# Tuning a nanobody against a shark S100-A1-like protein

The target is an S100-A1-like protein from sharks (Selachii), possibly one domain of it. The site is a largely helical surface, with hydrophobic side chains bordered by charged ones. The binder is a 114-residue nanobody, numbered sequentially rather than by an antibody scheme.

Target sequence: MSFELSQVNCALQTLLKVFKDAASSDNDKTTLNRKELYDLIQNQLPSIVQDDFDERFEGFYSCLEGGSNSKVNFKEFMCLLATIVVCREEQS

Starting nanobody: DVQLQESGGGLVQAGGSLRLSCAASGSIASLAIVGWWRQAPGKEREFVARIFRADGIRLADSVKGRFTISIDSAENTLALQMNRLKPEDTAVYYCFAFRQYLYWGQGTQVTVSS

Predicted starting complex, target first:
Amino acid sequence: MSFELSQVNCALQTLLKVFKDAASSDNDKTTLNRKELYDLIQNQLPSIVQDDFDERFEGFYSCLEGGSNSKVNFKEFMCLLATIVVCREEQS
Amino acid sequence: DVQLQESGGGLVQAGGSLRLSCAASGSIASLAIVGWWRQAPGKEREFVARIFRADGIRLADSVKGRFTISIDSAENTLALQMNRLKPEDTAVYYCFAFRQYLYWGQGTQVTVSS
């Protein structure tokens, strides 16, 4: 198996595992509630936790129909990660 | 910063149609969430529709079957097609986008006369 294929597959499995571990704190292991998502970001993405993080996090939930009761599935989580990466690249 | 500018509002008779557009200063396709909220006089803001790019479209129950939300990648705009309009749809319509912050447009007035 080529190094490149192994690297991407490993990263995808790691992201899936991280998501599942964070989601397992309630009865719905396929989605992250607000607290689970907040804790995941604090533990795994500390570089985006800055002075205005709470404002940004509140902003995310403010635009959703369900507000703070909204849940995030794996596809939505991956979309948010992609947005973070693109934003950093545009600012460098 | 994402700057958003709505257009397409106006006066329309009940049963008519309007198409709202929202232009973004950056690539709209790179935004995680885009959508519309509205505010009628003396009322709190009300969710209308949004696209969460990974998981698709949601519309408020009050507009399902009448409104359609879409992204036009060639024009770099978010659109809201509003059909079979009712006087109850009268409001200022705000485009929003989420990237790392929540951004709002200035709003466009939609007035539906009976």

All structures and binding outcomes here come from computation, and none is measured. Each design mutates the best nanobody so far, called the incumbent, and is compared with it. Mutations always refer to the nanobody.

## 1. F52R/F96V/Y101N

F52 in CDR2 packs on target F60, E76, C79 and L80. In CDR3, F96 touches target C63, while Y101 hydrogen-bonds to target D52 and lies against target R56. The design is predicted to bind far worse and has no reliable pose. Losing three aromatic rings probably strips away packing, though their shares cannot be separated.

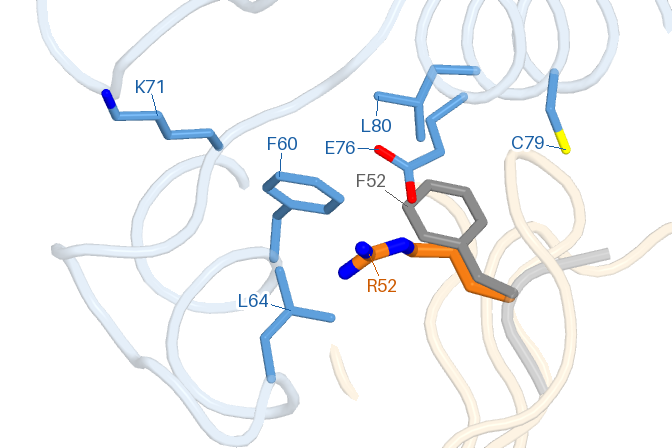
F52R overlaid on the incumbent's pose near target F60, E76, C79 and L80, with the old side chain gray, the new one orange and the target blue. Only one of the repeated predictions is pictured each time, with dashes for its possible hydrogen bonds; the discussion ignores those that don't recur across predictions.

## 2. S30T/R50F/D55H

S30 in CDR1 has no consistent contact. In CDR2, R50 grazes target L64, and D55 sits against the similarly charged target E76. Together the mutations are predicted to be strongly deleterious. No dependable complex emerges, and the old contacts do not explain why.

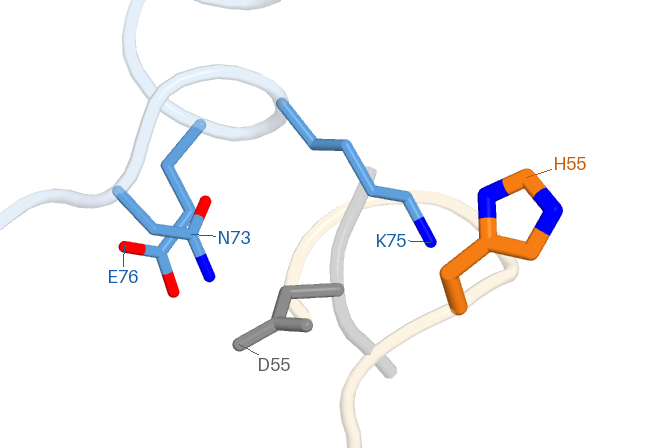
D55H overlaid on the incumbent's pose beside target N73, K75 and E76.

## 3. A32S/F98A/R99Y

A32 in CDR1 brushes target C79 and T83. In CDR3, F98 covers target G59 and F60, and R99 rests on target T83 and C87 while forming a salt bridge with target E90. Predicted binding is far worse, with the pose uncertain. The lost ring and the lost charge pair are both plausible causes.

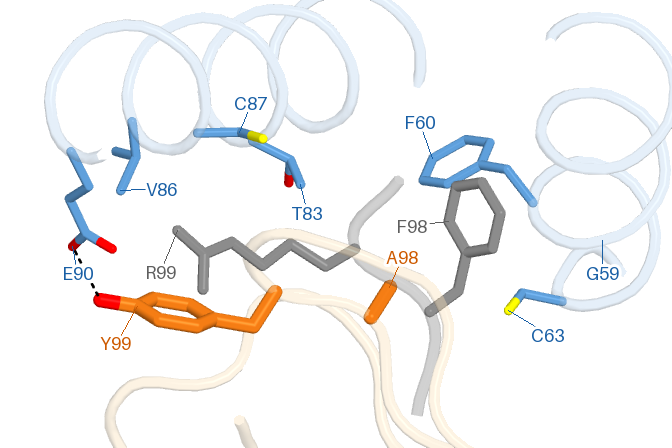
R99Y and F98A near target G59, F60, C87 and E90.

## 4. F52Y

This adds a hydroxyl to the ring that contacts target F60, E76, C79 and L80. It is predicted to be deleterious and leaves no trustworthy pose. The largely nonpolar spot may lack room or a hydrogen-bond partner for the hydroxyl.

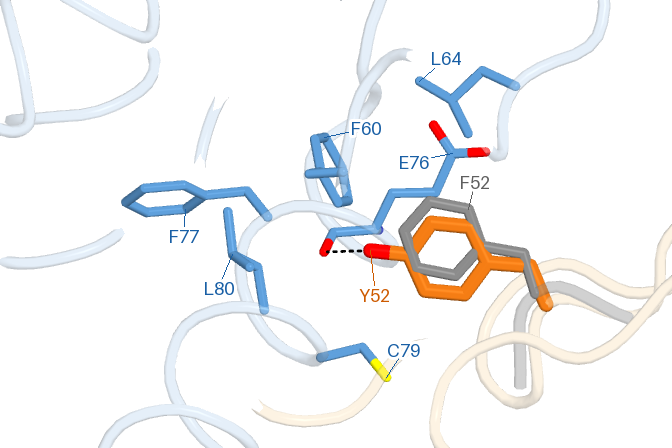
F52Y among target F60, E76, C79 and L80.

## 5. F98L

Leucine replaces the ring over target G59 and F60. The design is predicted to bind worse, without a settled pose. Glycine leaves the helix surface open, and a short, branched side chain probably covers it less well.

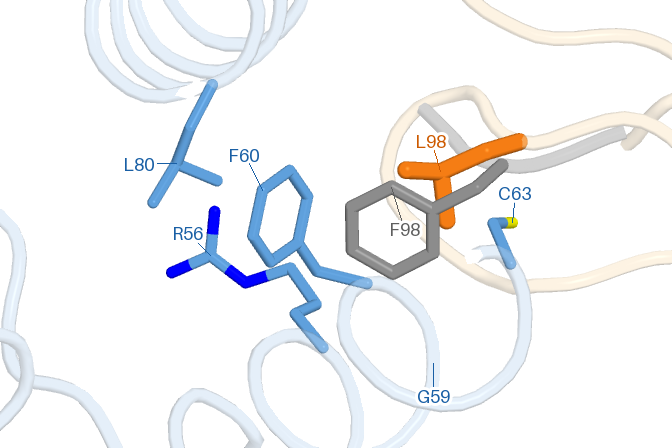
F98L beside target G59, F60 and C63.

## 6. I33V/F52L/A54D

I33 in CDR1 packs on target F60 and C63, F52 also meets target F60, and A54 in CDR2 touches target C79. The combination is predicted to be deleterious, and its placement is unclear. Shrinking two side chains on the same target ring may loosen the fit, and the added charge could contribute.

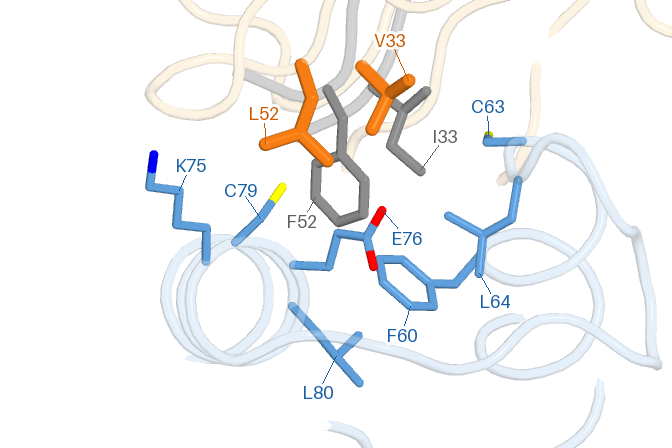
F52L and I33V around target F60, C63 and L80.

## 7. F98D

A carboxylate replaces the ring on target G59 and F60. This is predicted to be strongly deleterious, with no credible pose. Aspartate likely gives up the packing and is costly to bury against a nonpolar surface.

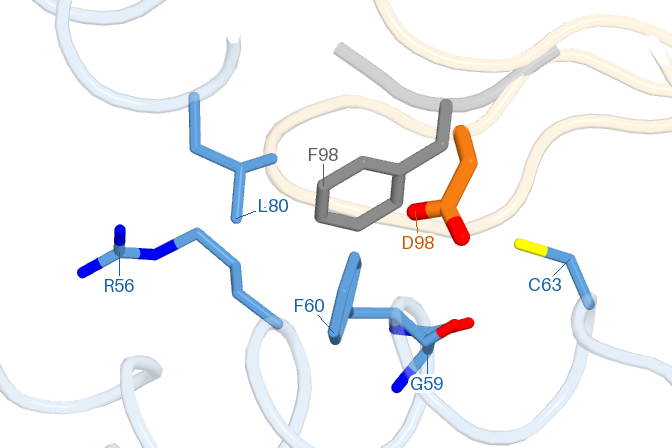
F98D overlaid on the incumbent's pose near target G59 and F60.

## 8. A32Y/L59Y/F98M

A32 only skims target C79 and T83, L59 in CDR2 skims target E65, and F98 lies on target G59 and F60. The set is predicted to be neutral, so the incumbent stays.

Y32 reaches target A82, Y59 finds no lasting contact, and M98 spans target R56, G59, F60 and C63. Long, flexible methionine may stand in for the ring, although Y32 could be offsetting a loss.

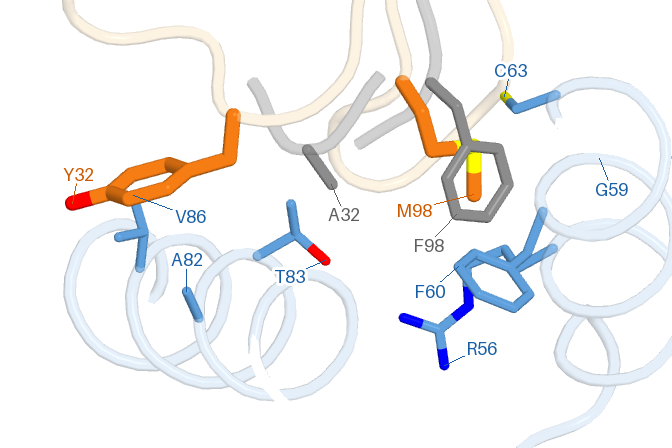
F98M and A32Y with target R56, G59, F60, C63 and A82.

## 9. F52Y/F98L/R99K

Both phenylalanines on target F60 change, along with the arginine paired with target E90. The design is predicted to bind much worse and lacks a reliable pose. F52Y and F98L each set the prediction back alone, so this says little about the lysine.

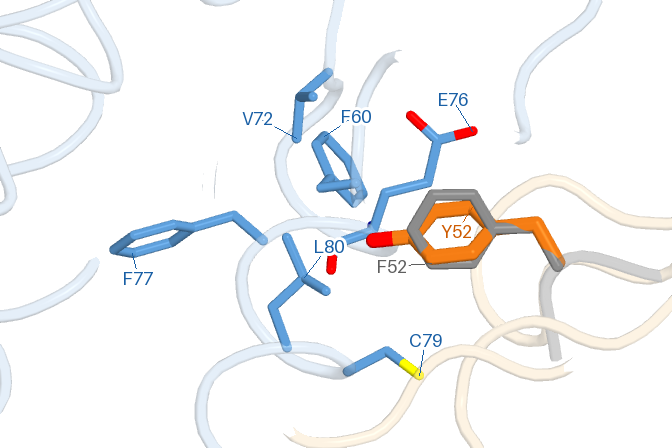
F52Y overlaid on the incumbent's pose near target F60, E76 and L80.

## 10. I33W

The isoleucine against target F60 and C63 becomes tryptophan. The mutation is predicted to be deleterious, and the pose is unresolved. An indole is probably too bulky for this space.

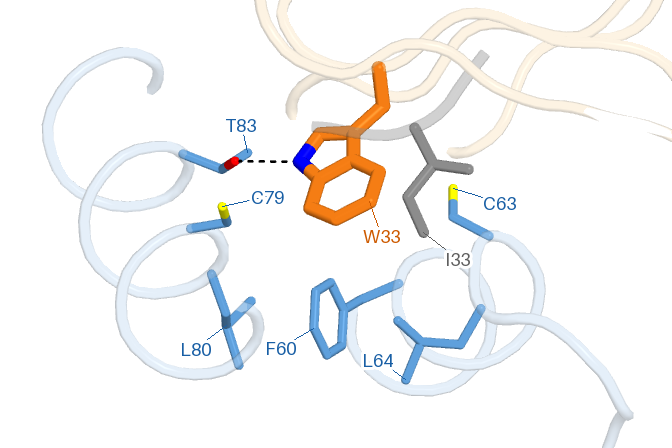
I33W next to target F60, C63 and L80.

## 11. F52Y/A54S/Y101E

F52 and A54 both touch target C79, while Y101 contacts target D52 and R56. Predicted binding is far worse, with no convincing pose. Beyond the cost of F52Y, glutamate at 101 would trade a hydrogen-bonding ring for a charge that may repel target D52.

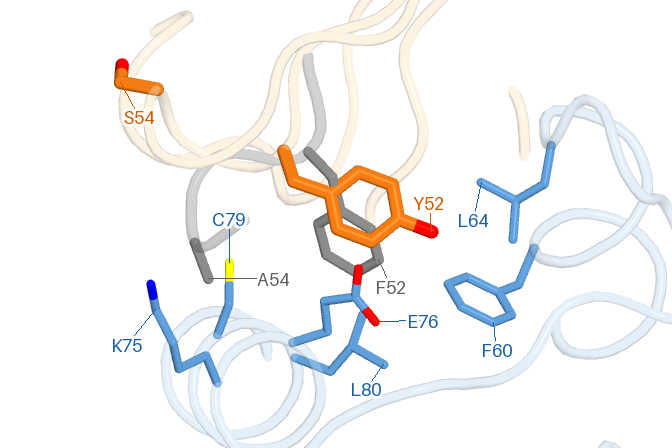
F52Y and A54S overlaid on the incumbent's pose near target F60, E76 and C79.

## 12. L59F

L59 makes only glancing contact with target E65. The swap is predicted to be neutral and is not kept. F59 has no stable contact, suggesting a position outside the working interface. Elsewhere, framework W37 shifts from target C63 to S62 without apparent benefit.

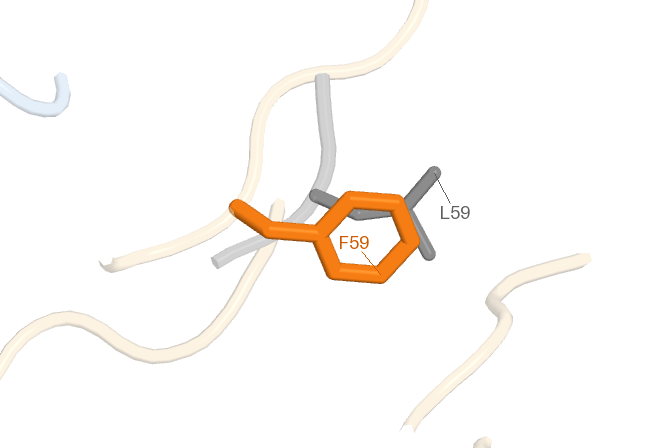
L59F, with no target residue close enough to draw.

## 13. A32L/G56E/R99K

A32 is just within reach of target C79 and T83, G56 in CDR2 has no regular contact, and R99 pairs with target E90. This design is predicted to bind better and becomes the incumbent.

L32 packs on target F60, C79 and L80. E56 touches target K75, though it also approaches the like charge of target E76. K99 retains the salt bridge, and nanobody R58 gains one with target E65. Leucine filling hydrophobic space is an attractive explanation, but no design isolates it.

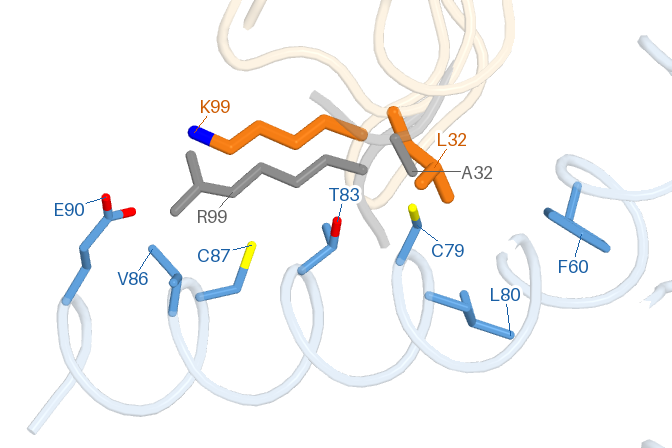
R99K and A32L with target F60, C79, L80, C87 and E90.

## 14. R50N

In the new incumbent, R50 forms salt bridges with target E65 and E76. Replacing it is predicted to be beneficial, and the mutation carries forward.

N50 hydrogen-bonds to the backbone of target C63. W37 moves its backbone hydrogen bond to target S62, framework F47 gains target L64, and R58 loses its bridge to target E65. A compact polar residue may let the surfaces seat better, outweighing salt bridges that compete with water.

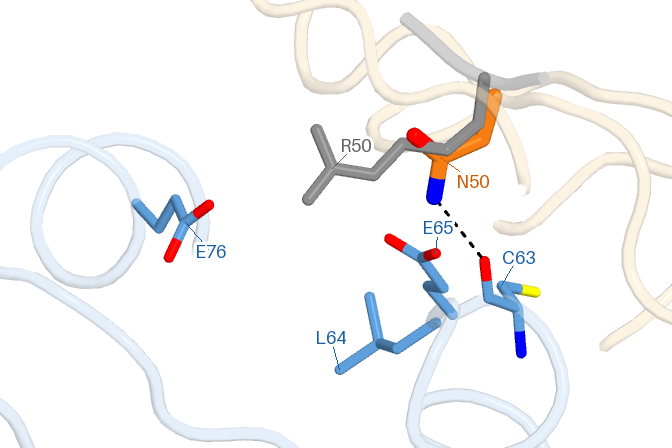
R50N beside target C63, L64, E65 and E76.

## 15. R53G

R53 in CDR2 has marginal contact with target C79. With glycine there, the nanobody is predicted to bind better and takes over as incumbent. G53 touches that cysteine just as lightly, so contacts do not explain the gain. Extra backbone freedom in the loop is one possibility.

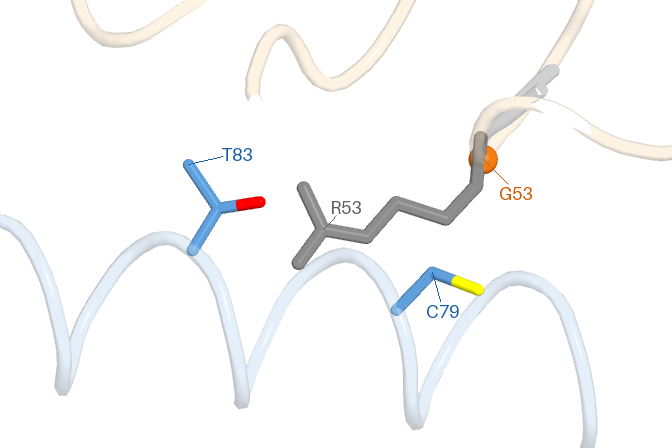
R53G near target C79 and T83.

## 16. L32F/I33V/N50R

L32 now packs on target F60, C79, L80 and T83, I33 on target F60 and C63, and N50 bonds to that cysteine's backbone. The trio is predicted to be strongly deleterious.

F32 keeps the same partners, but V33 loses target C63, and R50 exchanges the backbone bond for a salt bridge with target E76. The W37 and F47 changes from design 14 reverse. Restoring arginine probably accounts for part of the drop, with the other mutations' roles unresolved.

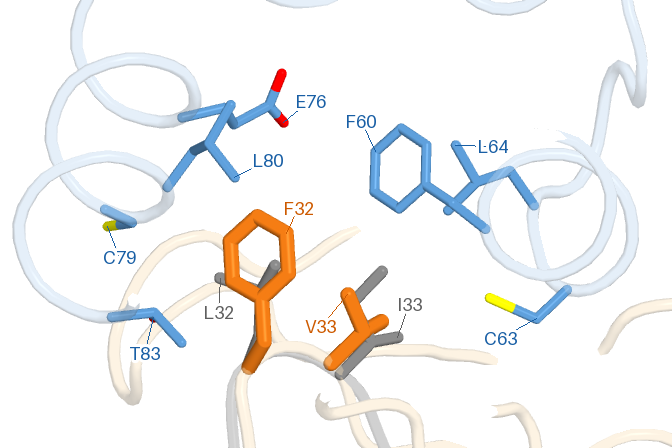
L32F and I33V against target F60, C63, C79 and L80.

## 17. L59Y

L59 still just brushes target E65. Tyrosine is predicted to be neutral, leaving the incumbent in place. Y59 makes the same faint contact, again suggesting a peripheral position.

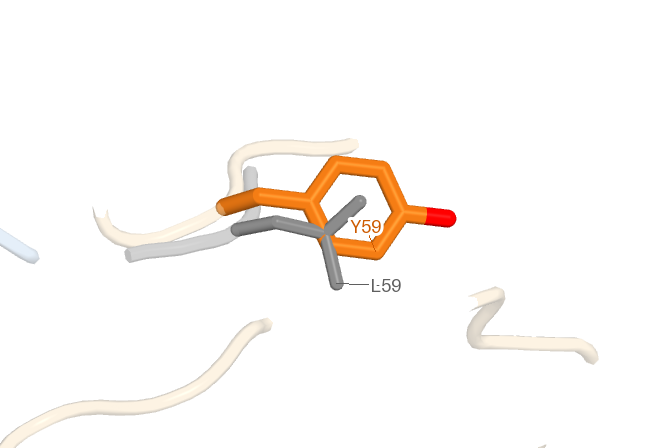
L59Y, with no target residue near enough to show.

## 18. F52A/D55Y/R58L

F52 packs on target F60, L64, E76 and C79. D55 and R58, also in CDR2, now form salt bridges with target K75 and E76, respectively. The design is predicted to bind far worse, and no clear pose remains. Removing a central ring and both charge pairs likely leaves the loop little to hold.

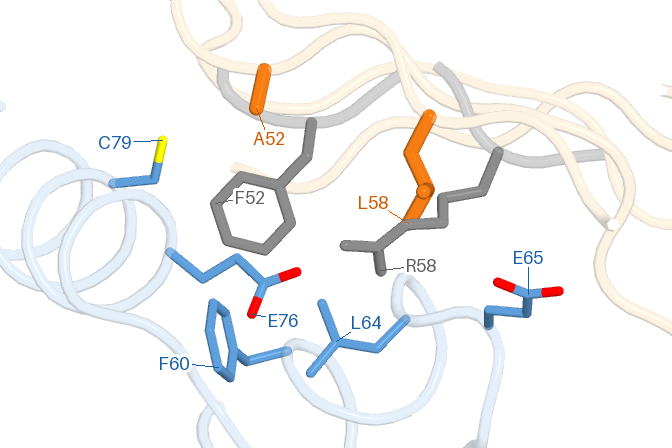
F52A and R58L near target F60, L64, E65, E76 and C79.

## 19. F98L

In this incumbent, F98 stretches across target R56, G59, F60 and C63. Leucine is predicted to be strongly deleterious here. L98 touches target F60, C63 and T83 but gives up target R56 and G59, while L32 loses target F60 and L80, and I33 loses target F60. The ring seems to support its neighbors' packing as well as its own.

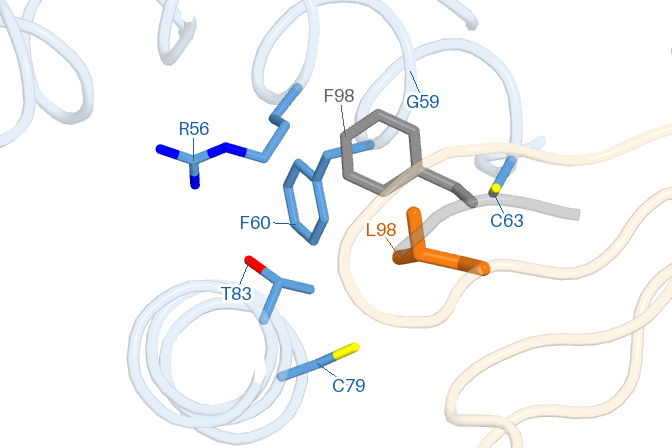
F98L with target R56, G59, F60, C63 and T83.

## The best design and what the target wants

Design 15 is the best overall, carrying A32L/R50N/R53G/G56E/R99K. It is predicted to bind far better than the start, with a confidently modelled interface.

Final nanobody: DVQLQESGGGLVQAGGSLRLSCAASGSIASLLIVGWWRQAPGKEREFVANIFGADEIRLADSVKGRFTISIDSAENTLALQMNRLKPEDTAVYYCFAFKQYLYWGQGTQVTVSS

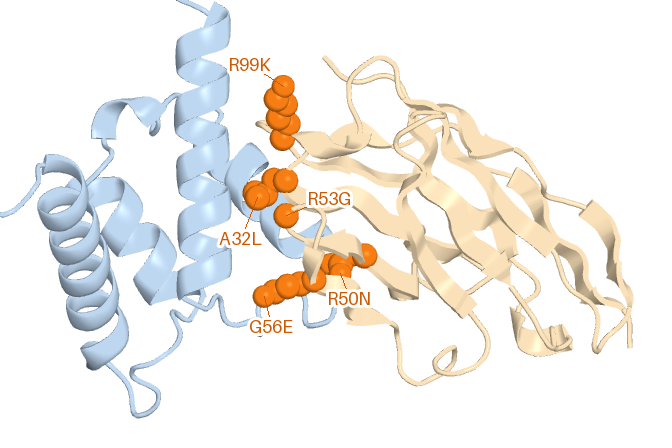
The final complex, with the target pale blue, the nanobody pale orange and side chains that differ from the start as orange spheres.

The predictions favor a closely fitted hydrophobic cluster around target F60, made of nanobody L32, I33, F52 and F98. Phenylalanine is the best-supported choice at 52 and 98, although methionine at 98 is tolerated in one combination. They also favor asparagine over arginine at 50, bonding to the target backbone, and glycine over arginine at 53.

Around that core, the best model pairs nanobody D55 with target K75, nanobody R58 with target E76, and nanobody K99 with target E90. Nanobody Y101 hydrogen-bonds to target D52. None of these is tested alone.

On the nanobody, the predictions argue against tryptophan at 33, tyrosine at 52, and leucine or aspartate at 98, and show no gain from an aromatic ring at 59. Here a snug fit appears to matter more than extra bulk or additional salt bridges.